# Substitutions in a minibinder against a nuclear transport factor 2 family protein

The target was a nuclear transport factor 2 family protein from Pseudomonadota.

Target sequence: MYDSKKIIELVERYFDATYRGDVAQLRTVFDARATVVGEVNGQPYFKTIDEYLDGVASRKSPKEIGDNVVMELLALDVQGNIAIAKLHVRMLGFNYYNYFTIIRQRDTWLVITKTLTNVK

Starting binder sequence: MSDERFPLIFPRFSADGEAGRPTVTYRPYEPDESGRLTLPPGSAPIPDRAEAERRARELLEEFLRRLEER

Backbone model:
Amino acid sequence: MYDSKKIIELVERYFDATYRGDVAQLRTVFDARATVVGEVNGQPYFKTIDEYLDGVASRKSPKEIGDNVVMELLALDVQGNIAIAKLHVRMLGFNYYNYFTIIRQRDTWLVITKTLTNVK
Amino acid sequence: MSDERFPLIFPRFSADGEAGRPTVTYRPYEPDESGRLTLPPGSAPIPDRAEAERRARELLEEFLRRLEER
């Protein structure tokens, strides 16, 4: 499977798991060392992947509340064993941009950093 | 051609809470001069995956022709 295709499938898995609030599936998207960093409504945001996933588990998912969601991949750049991806995610009343930094470990691509902000 | 230059489609996941069913549509992307995959201006999401892949192949072939002309 081509590296760009593998990363696009990783992003598809991220979208579906986020919509369903599926922590087990989300854990397959991220490296165990991953962080989620940036800002929400102008306030600094930092979580380890475990803290991020605890948050997902503690709230109702977009699916459970019948949310109107749009999530799309906007750009992808792959160089050797690293990549960056730009995503747009509208869900749960927020309009997010997520920048993923992605690494290849053996034959598996995993997100090592999710950097986020929201806009109006 | 590298793996990154094969025809690619970018997913767009959406759900309308009233319908309760998510859908995935696709936008064909082409590499730019640096090899970055970007969304062509004015492209519309394509619900049929096979059609999106055919369109992405056309964009890739056009891109490769432009490179050869240089």

The structures were all predicted, and every verdict on binding rests on computed assessments of their interfaces, with nothing measured.

## Mutant 1: P11K

P11K produced a large predicted loss against the starting design. P11, in the binder's first strand, had rested against target I8, E12 and L73 and shared a backbone hydrogen bond with L73. With lysine, no reliable complex was modelled. A compact ring probably suited this spot between the target's helix and strand better than a long, charged chain, even with E12 nearby.

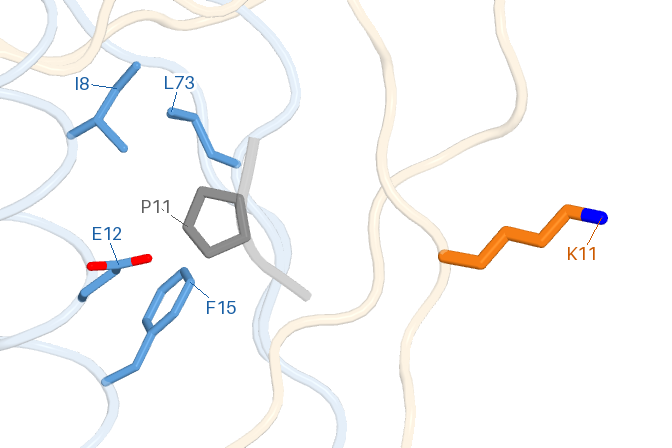
P11K beside target I8, E12, F15 and L73, with the old side chain gray, the new one orange and target residues blue. Each close-up shows one of several predicted models, with close polar atoms joined by dashes; the text counts only contacts that most of the models share.

## Mutant 2: M1V

With M1V came a predicted gain. Neither methionine nor valine kept up any contact with the target from the binder's N-terminus, so the contacts offered no explanation. This mutant became the incumbent, and V1 was carried forward.

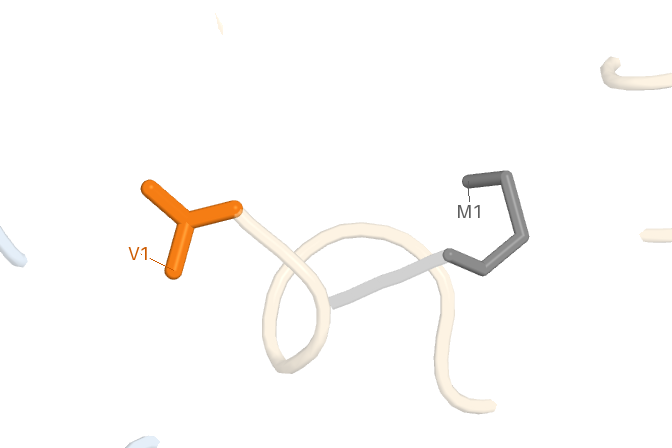
M1V, with no target residue near enough to be drawn.

## Mutant 3: L64R

L64R left predicted binding essentially unchanged. The position lay in the binder's helix, where neither side chain consistently reached the target, which may be why a new charge mattered so little. The incumbent kept L64.

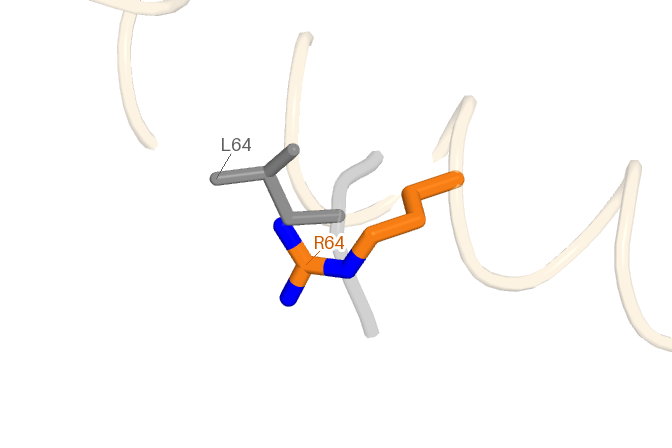
L64R, with no target residue within drawing range.

## Mutant 4: F13Y

The substitution F13Y brought a large predicted loss. From the binder's first strand, F13 had nestled against target F15, Y19, V69 and M71, with its backbone hydrogen-bonded to M71. Tyrosine added only a hydroxyl, yet the binder could no longer be placed with confidence. This suggested a snug, nonpolar site with little tolerance for a change in shape or polarity.

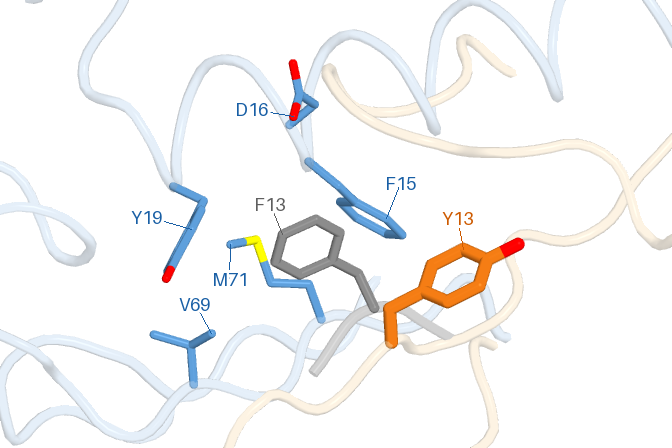
F13Y among target F15, D16, Y19, V69 and M71.

## Mutant 5: D3E, F6M and F13E

Together, D3E, F6M and F13E gave a large predicted loss and no dependable binding mode. In the binder's N-terminal loop, D3 had made no lasting contact, while F6 had leaned on target Y2 and K5. Putting a carboxylate into the hydrophobic site of F13 was the likeliest cause, although the substitutions were not separated.

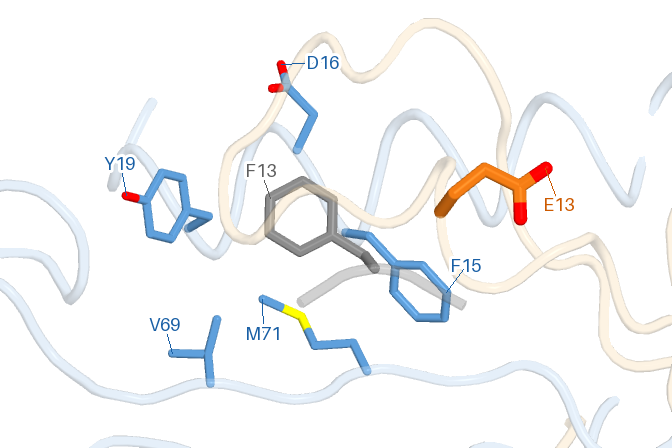
F13E with target F15, D16, Y19, V69 and M71.

## Mutant 6: L8M, P11Y and L39F

A large predicted loss followed L8M, P11Y and L39F. Binder loop residue L8 had lain against target S4, K5 and I8, and L39, in another loop, against target L74. The mutant's placement was too uncertain to read new contacts from. Tyrosine may have been too bulky for the space P11 occupied, but either leucine replacement could have contributed.

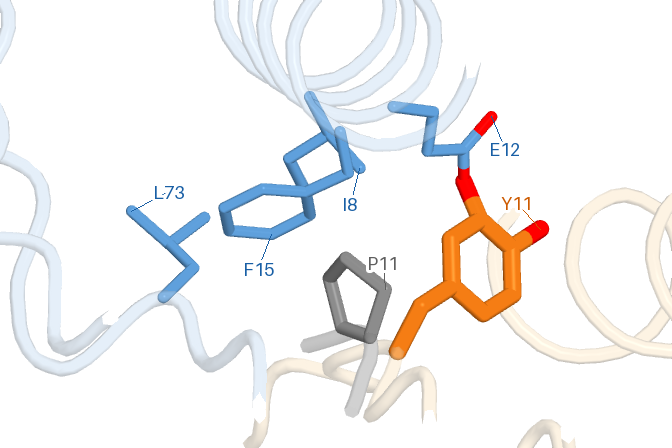
P11Y next to target I8, E12, F15 and L73.

## Mutant 7: A15M, D16E and L37F

For A15M, D16E and L37F, the result was a large predicted loss. Binder A15, in the first strand, had touched target Y19 and made a backbone hydrogen bond to V69, while binder D16 only grazed target D67 and N68. The binder's loop residue L37 had met target L76 through both packing and a backbone hydrogen bond. Larger side chains might have disturbed these close backbone pairings, but no convincing complex emerged to show it.

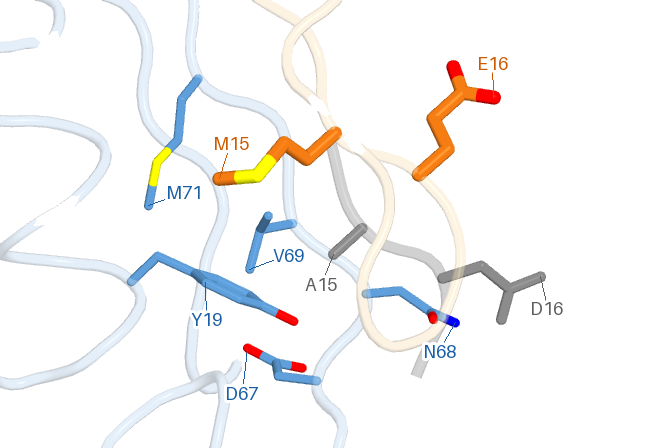
A15M and D16E near target Y19, D67, N68, V69 and M71.

## Mutant 8: R12V

On its own, R12V caused a large predicted loss. R12, in the binder's first strand, had lain across target V70 and E72 and formed a salt bridge with the latter. Valine generally suits a strand but cannot pair with a carboxylate, and the mutant found no well-defined position on the target. The charge pair probably helped hold the strand in place.

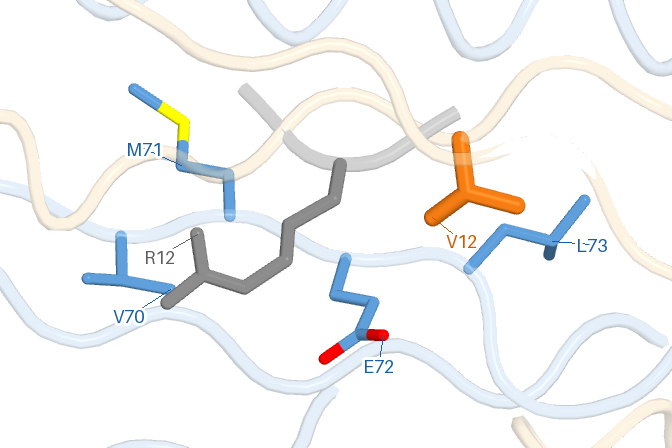
R12V opposite target V70, M71, E72 and L73.

## Mutant 9: P22D, L39Y and R49Q

Combining P22D, L39Y and R49Q led to a large predicted loss, with the docking left uncertain. In the binder's loops, P22 had sat against target Y19 and L39 against L74, while R49 reached from the binder's helix to form a salt bridge with target E12. The substitutions made those loop positions more polar and removed the helix residue's charge. Any of them could have been responsible.

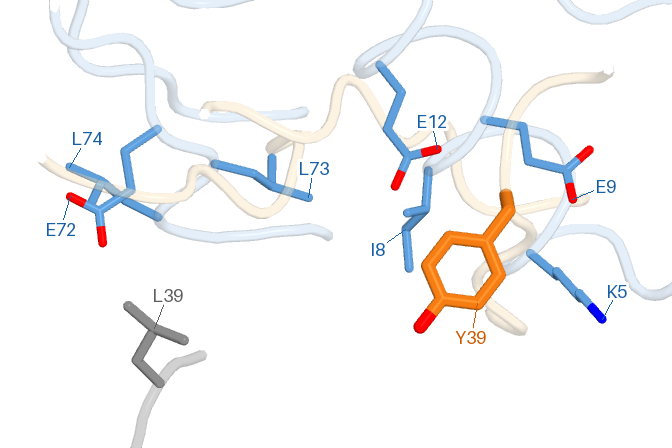
L39Y with surrounding target residues, including K5, I8, E12, E72 and L74.

## Mutant 10: P11N

P11N registered a large predicted loss. Asparagine was much closer to proline in size than lysine or tyrosine, yet it too gave no trustworthy complex. Bulk alone therefore seemed an inadequate explanation. All these replacements brought polar groups toward target I8 and L73 and gave up proline's backbone restraint, and either effect might have mattered.

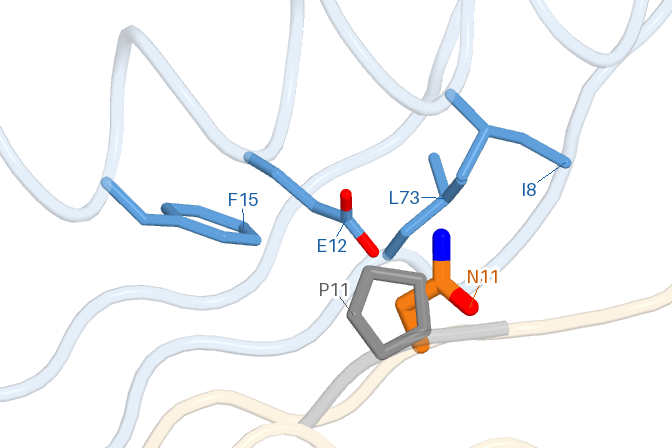
P11N alongside target I8, E12, F15 and L73.

## Mutant 11: F10Y, R27L and L37F

The mutant carrying F10Y, R27L and L37F showed a large predicted loss. F10, in the binder's first strand, had covered target I8, L73, L74 and A75, and R27, in the second strand, had formed a salt bridge with target E72. A hydroxyl on a nonpolar patch, the missing charge and a bulkier neighbor for target L76 were all plausible liabilities. The unresolved binding mode did not distinguish among them.

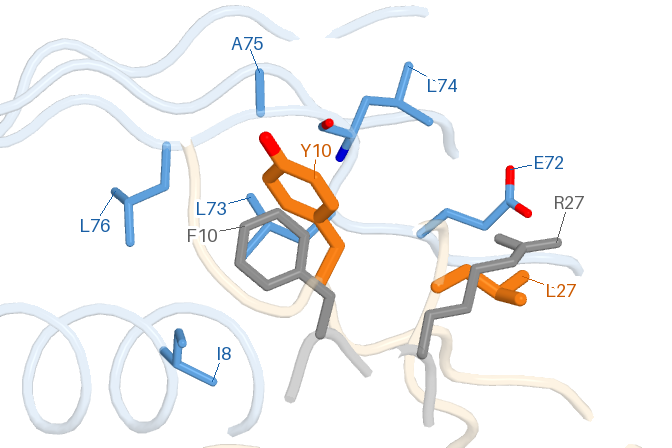
F10Y and R27L by target I8, E72, L73, L74, A75 and L76.

## Mutant 12: E4D, D16P and L37W

E4D, D16P and L37W amounted to a large predicted loss, without a credible docked arrangement. Binder E4 had no persistent partner and D16 only brushed the target, whereas L37 paired directly with target L76. Tryptophan may have crowded that pairing, or proline may have distorted the loop leaving the binder's first strand.

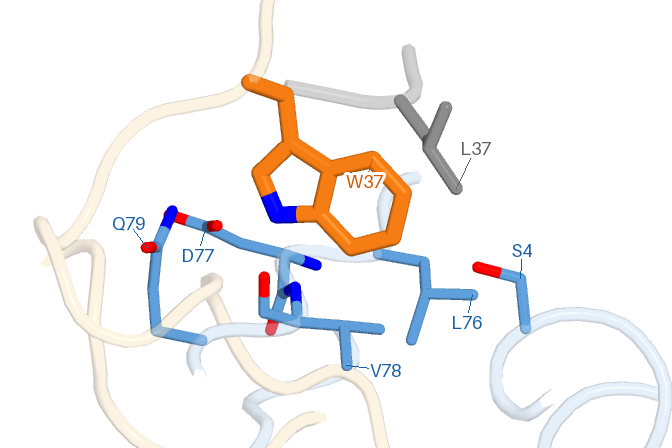
L37W near target S4, L76, D77, V78 and Q79.

## Mutant 13: S14I

A predicted loss accompanied S14I. Serine, in the binder's first strand, had sat against target V70, whereas isoleucine lost that contact and only skimmed V69. Extra hydrophobic surface thus bought no extra packing, perhaps because branching so near the backbone fitted poorly here.

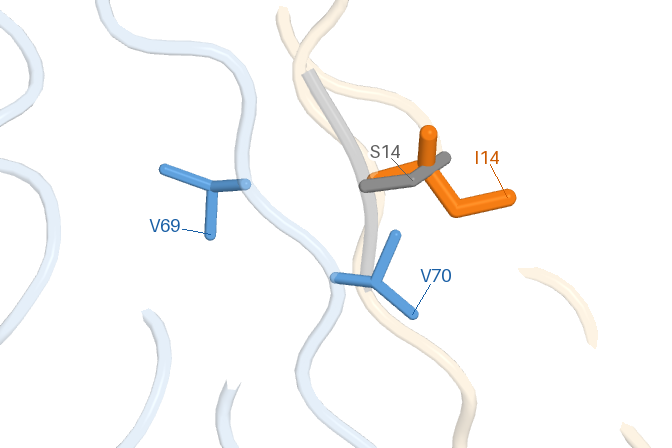
S14I beside target V69 and V70.

## Mutant 14: R36I

R36I also came out as a predicted loss. The arginine, in a binder loop, had made only glancing contact with target L76 and D77, and isoleucine settled against D77. A hydrocarbon was probably a poorer neighbor for that carboxylate than a positive side chain, although the arginine had shown no salt bridge.

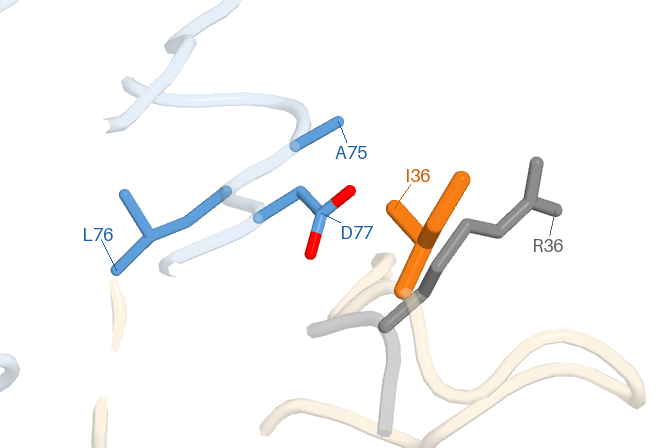
R36I close to target A75, L76 and D77.

## Mutant 15: F13L

The outcome for F13L was a large predicted loss. Leucine preserved the nonpolar character of the binder side chain facing target F15, Y19, V69 and M71, but the complex could not be modelled reliably. Taken with F13Y, this implied that the site needed phenylalanine's particular size and flat shape as well as its hydrophobicity.

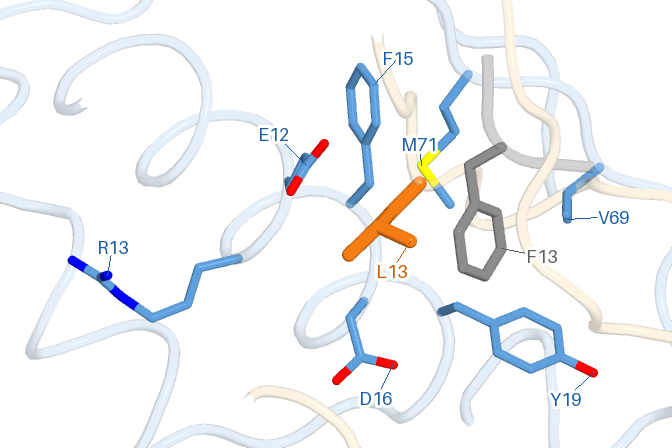
F13L amid target residues including F15, D16, Y19, V69 and M71.

## Mutant 16: F6W, F10Y and F13S

Introducing F6W, F10Y and F13S resulted in a large predicted loss and an uncertain placement. The substitutions altered the binder's ring beside target Y2, added a hydroxyl near target L73 and removed the ring facing target F15 and Y19. Given the earlier results at binder position 13, serine might have been enough, but it was not tested alone.

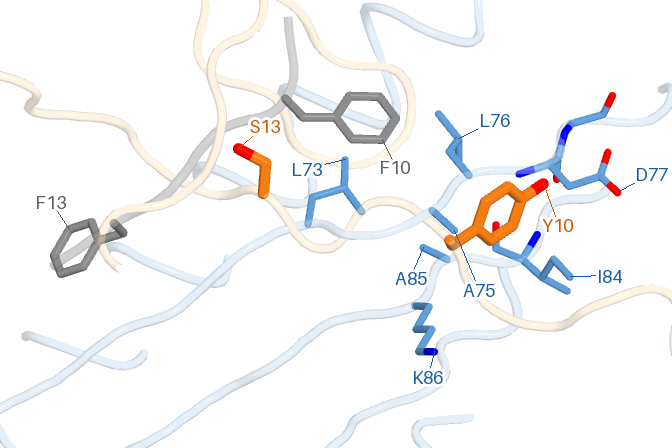
F10Y and F13S in an overlay with target residues including L73, A75, L76, V78 and I84.

## Mutant 17: F10W

F10W incurred a large predicted loss. Phenylalanine had lain on target I8 and the strand segment from L73 to A75, and with tryptophan no clear binding mode remained. Aromatic character was apparently insufficient, and the wider indole may not have fitted so close to the paired strands.

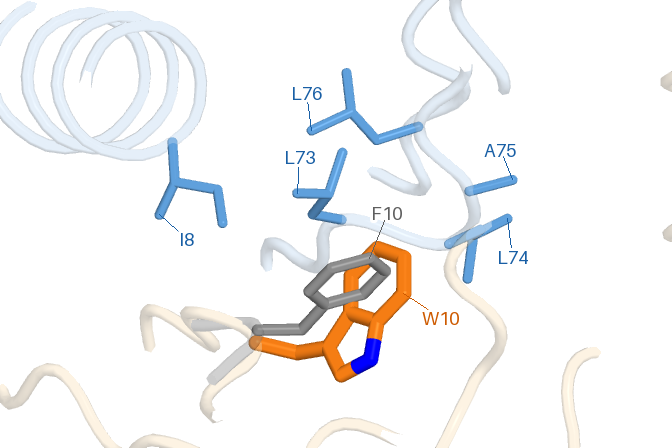
F10W against target I8, L73, L74, A75 and L76.

## Mutant 18: S14E, L37N and T38V

S14E, L37N and T38V produced a large predicted gain. Binder N37 kept the backbone hydrogen bond to target L76 and exchanged leucine's packing for a side-chain hydrogen bond to the L76 backbone. E14 rested on target V70 as serine had, and V38, like threonine, made only light contact with target L74 and A75.

Elsewhere, binder F6 picked up target S4 and V78, and P7 reached target Y2, while F10 let go of I8 and A75 and R12 left V70. An amide satisfying the edge of the target's strand was an attractive explanation, but no mutant isolated it. All three substitutions passed into the new incumbent.

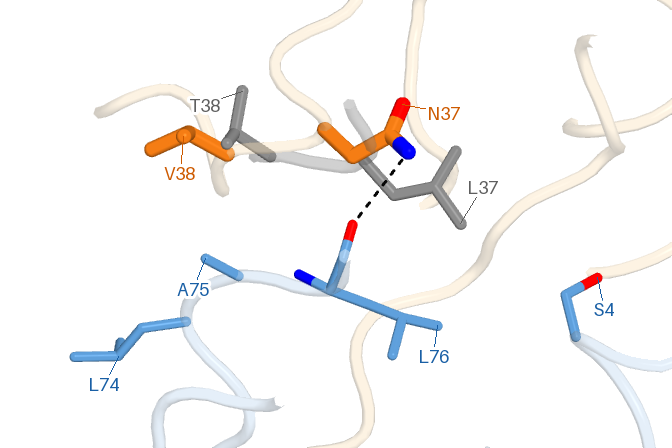
L37N and T38V with target S4, L74, A75 and L76.

## Mutant 19: R12V

Made in the new incumbent, R12V gave a predicted loss. This time the complex remained interpretable: valine still touched target E72, but the salt bridge was gone. Binder F10 regained target I8 and A75, while the recently acquired contacts of F6 and P7 disappeared. The milder penalty suggested that the revised interface depended less on this charge pair, though it still benefited from it. R12 was retained.

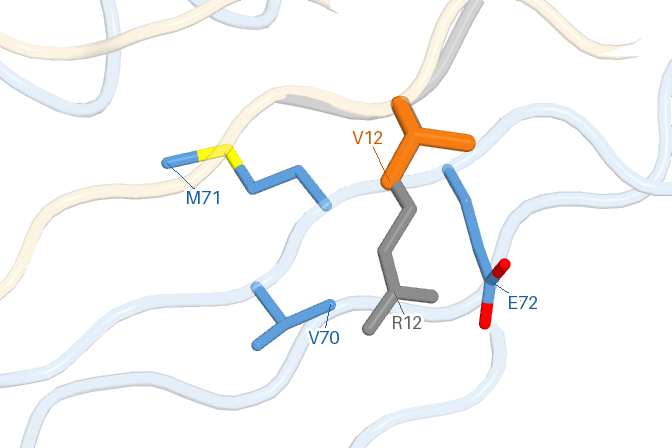
R12V facing target V70, M71 and E72.

## The final design

The best design was mutant 18, carrying M1V, S14E, L37N and T38V. It represented a large predicted gain over the start, and its interface was modelled with confidence.

Final binder sequence: VSDERFPLIFPRFEADGEAGRPTVTYRPYEPDESGRNVLPPGSAPIPDRAEAERRARELLEEFLRRLEER

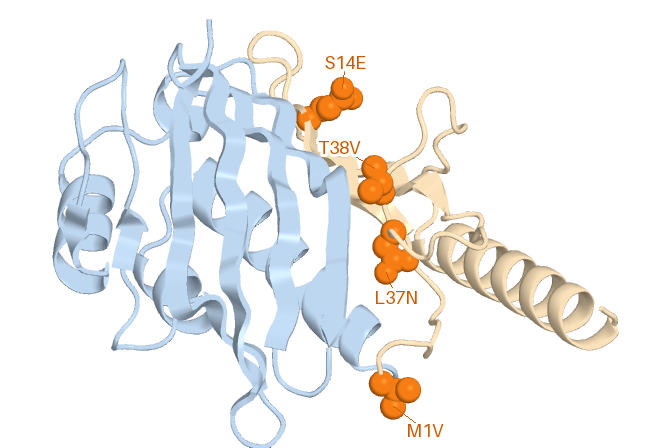
The whole final complex, with the target pale blue, the binder pale orange and side chains that differ from the start as orange spheres.

## What this target wants from a binder

The predictions favored a binder that paired its backbone with the target's exposed strand edge, with P11, F13 and A15 bonding to target L73, M71 and V69, and loop residues N37 and L39 to L76 and L74. Along the binder's first strand, they favored phenylalanine at position 10 over target L73 and L74, proline at 11 against I8 and L73, and phenylalanine at 13 among F15, Y19, V69 and M71. Even the modest substitutions F10W, F13Y and F13L were strongly disfavored.

Around that core, the models preferred positive charge facing the target's acidic residues. The evidence was clearest for binder R12 with target E72. Binder R27 and R49 formed salt bridges with target E72 and E12, but were changed only in combinations. The best model also had a small hydrogen-bonding amide at binder position 37, together with E14 and V38, although their separate contributions remained unknown.

The predictions argued against replacing P11 or F13, enlarging F10, removing the charge of R12, or putting isoleucine at binder positions 14 or 36. Aromatic residues at 37 and 39 appeared only in combinations with large predicted losses, which made them suspect without establishing them as the cause.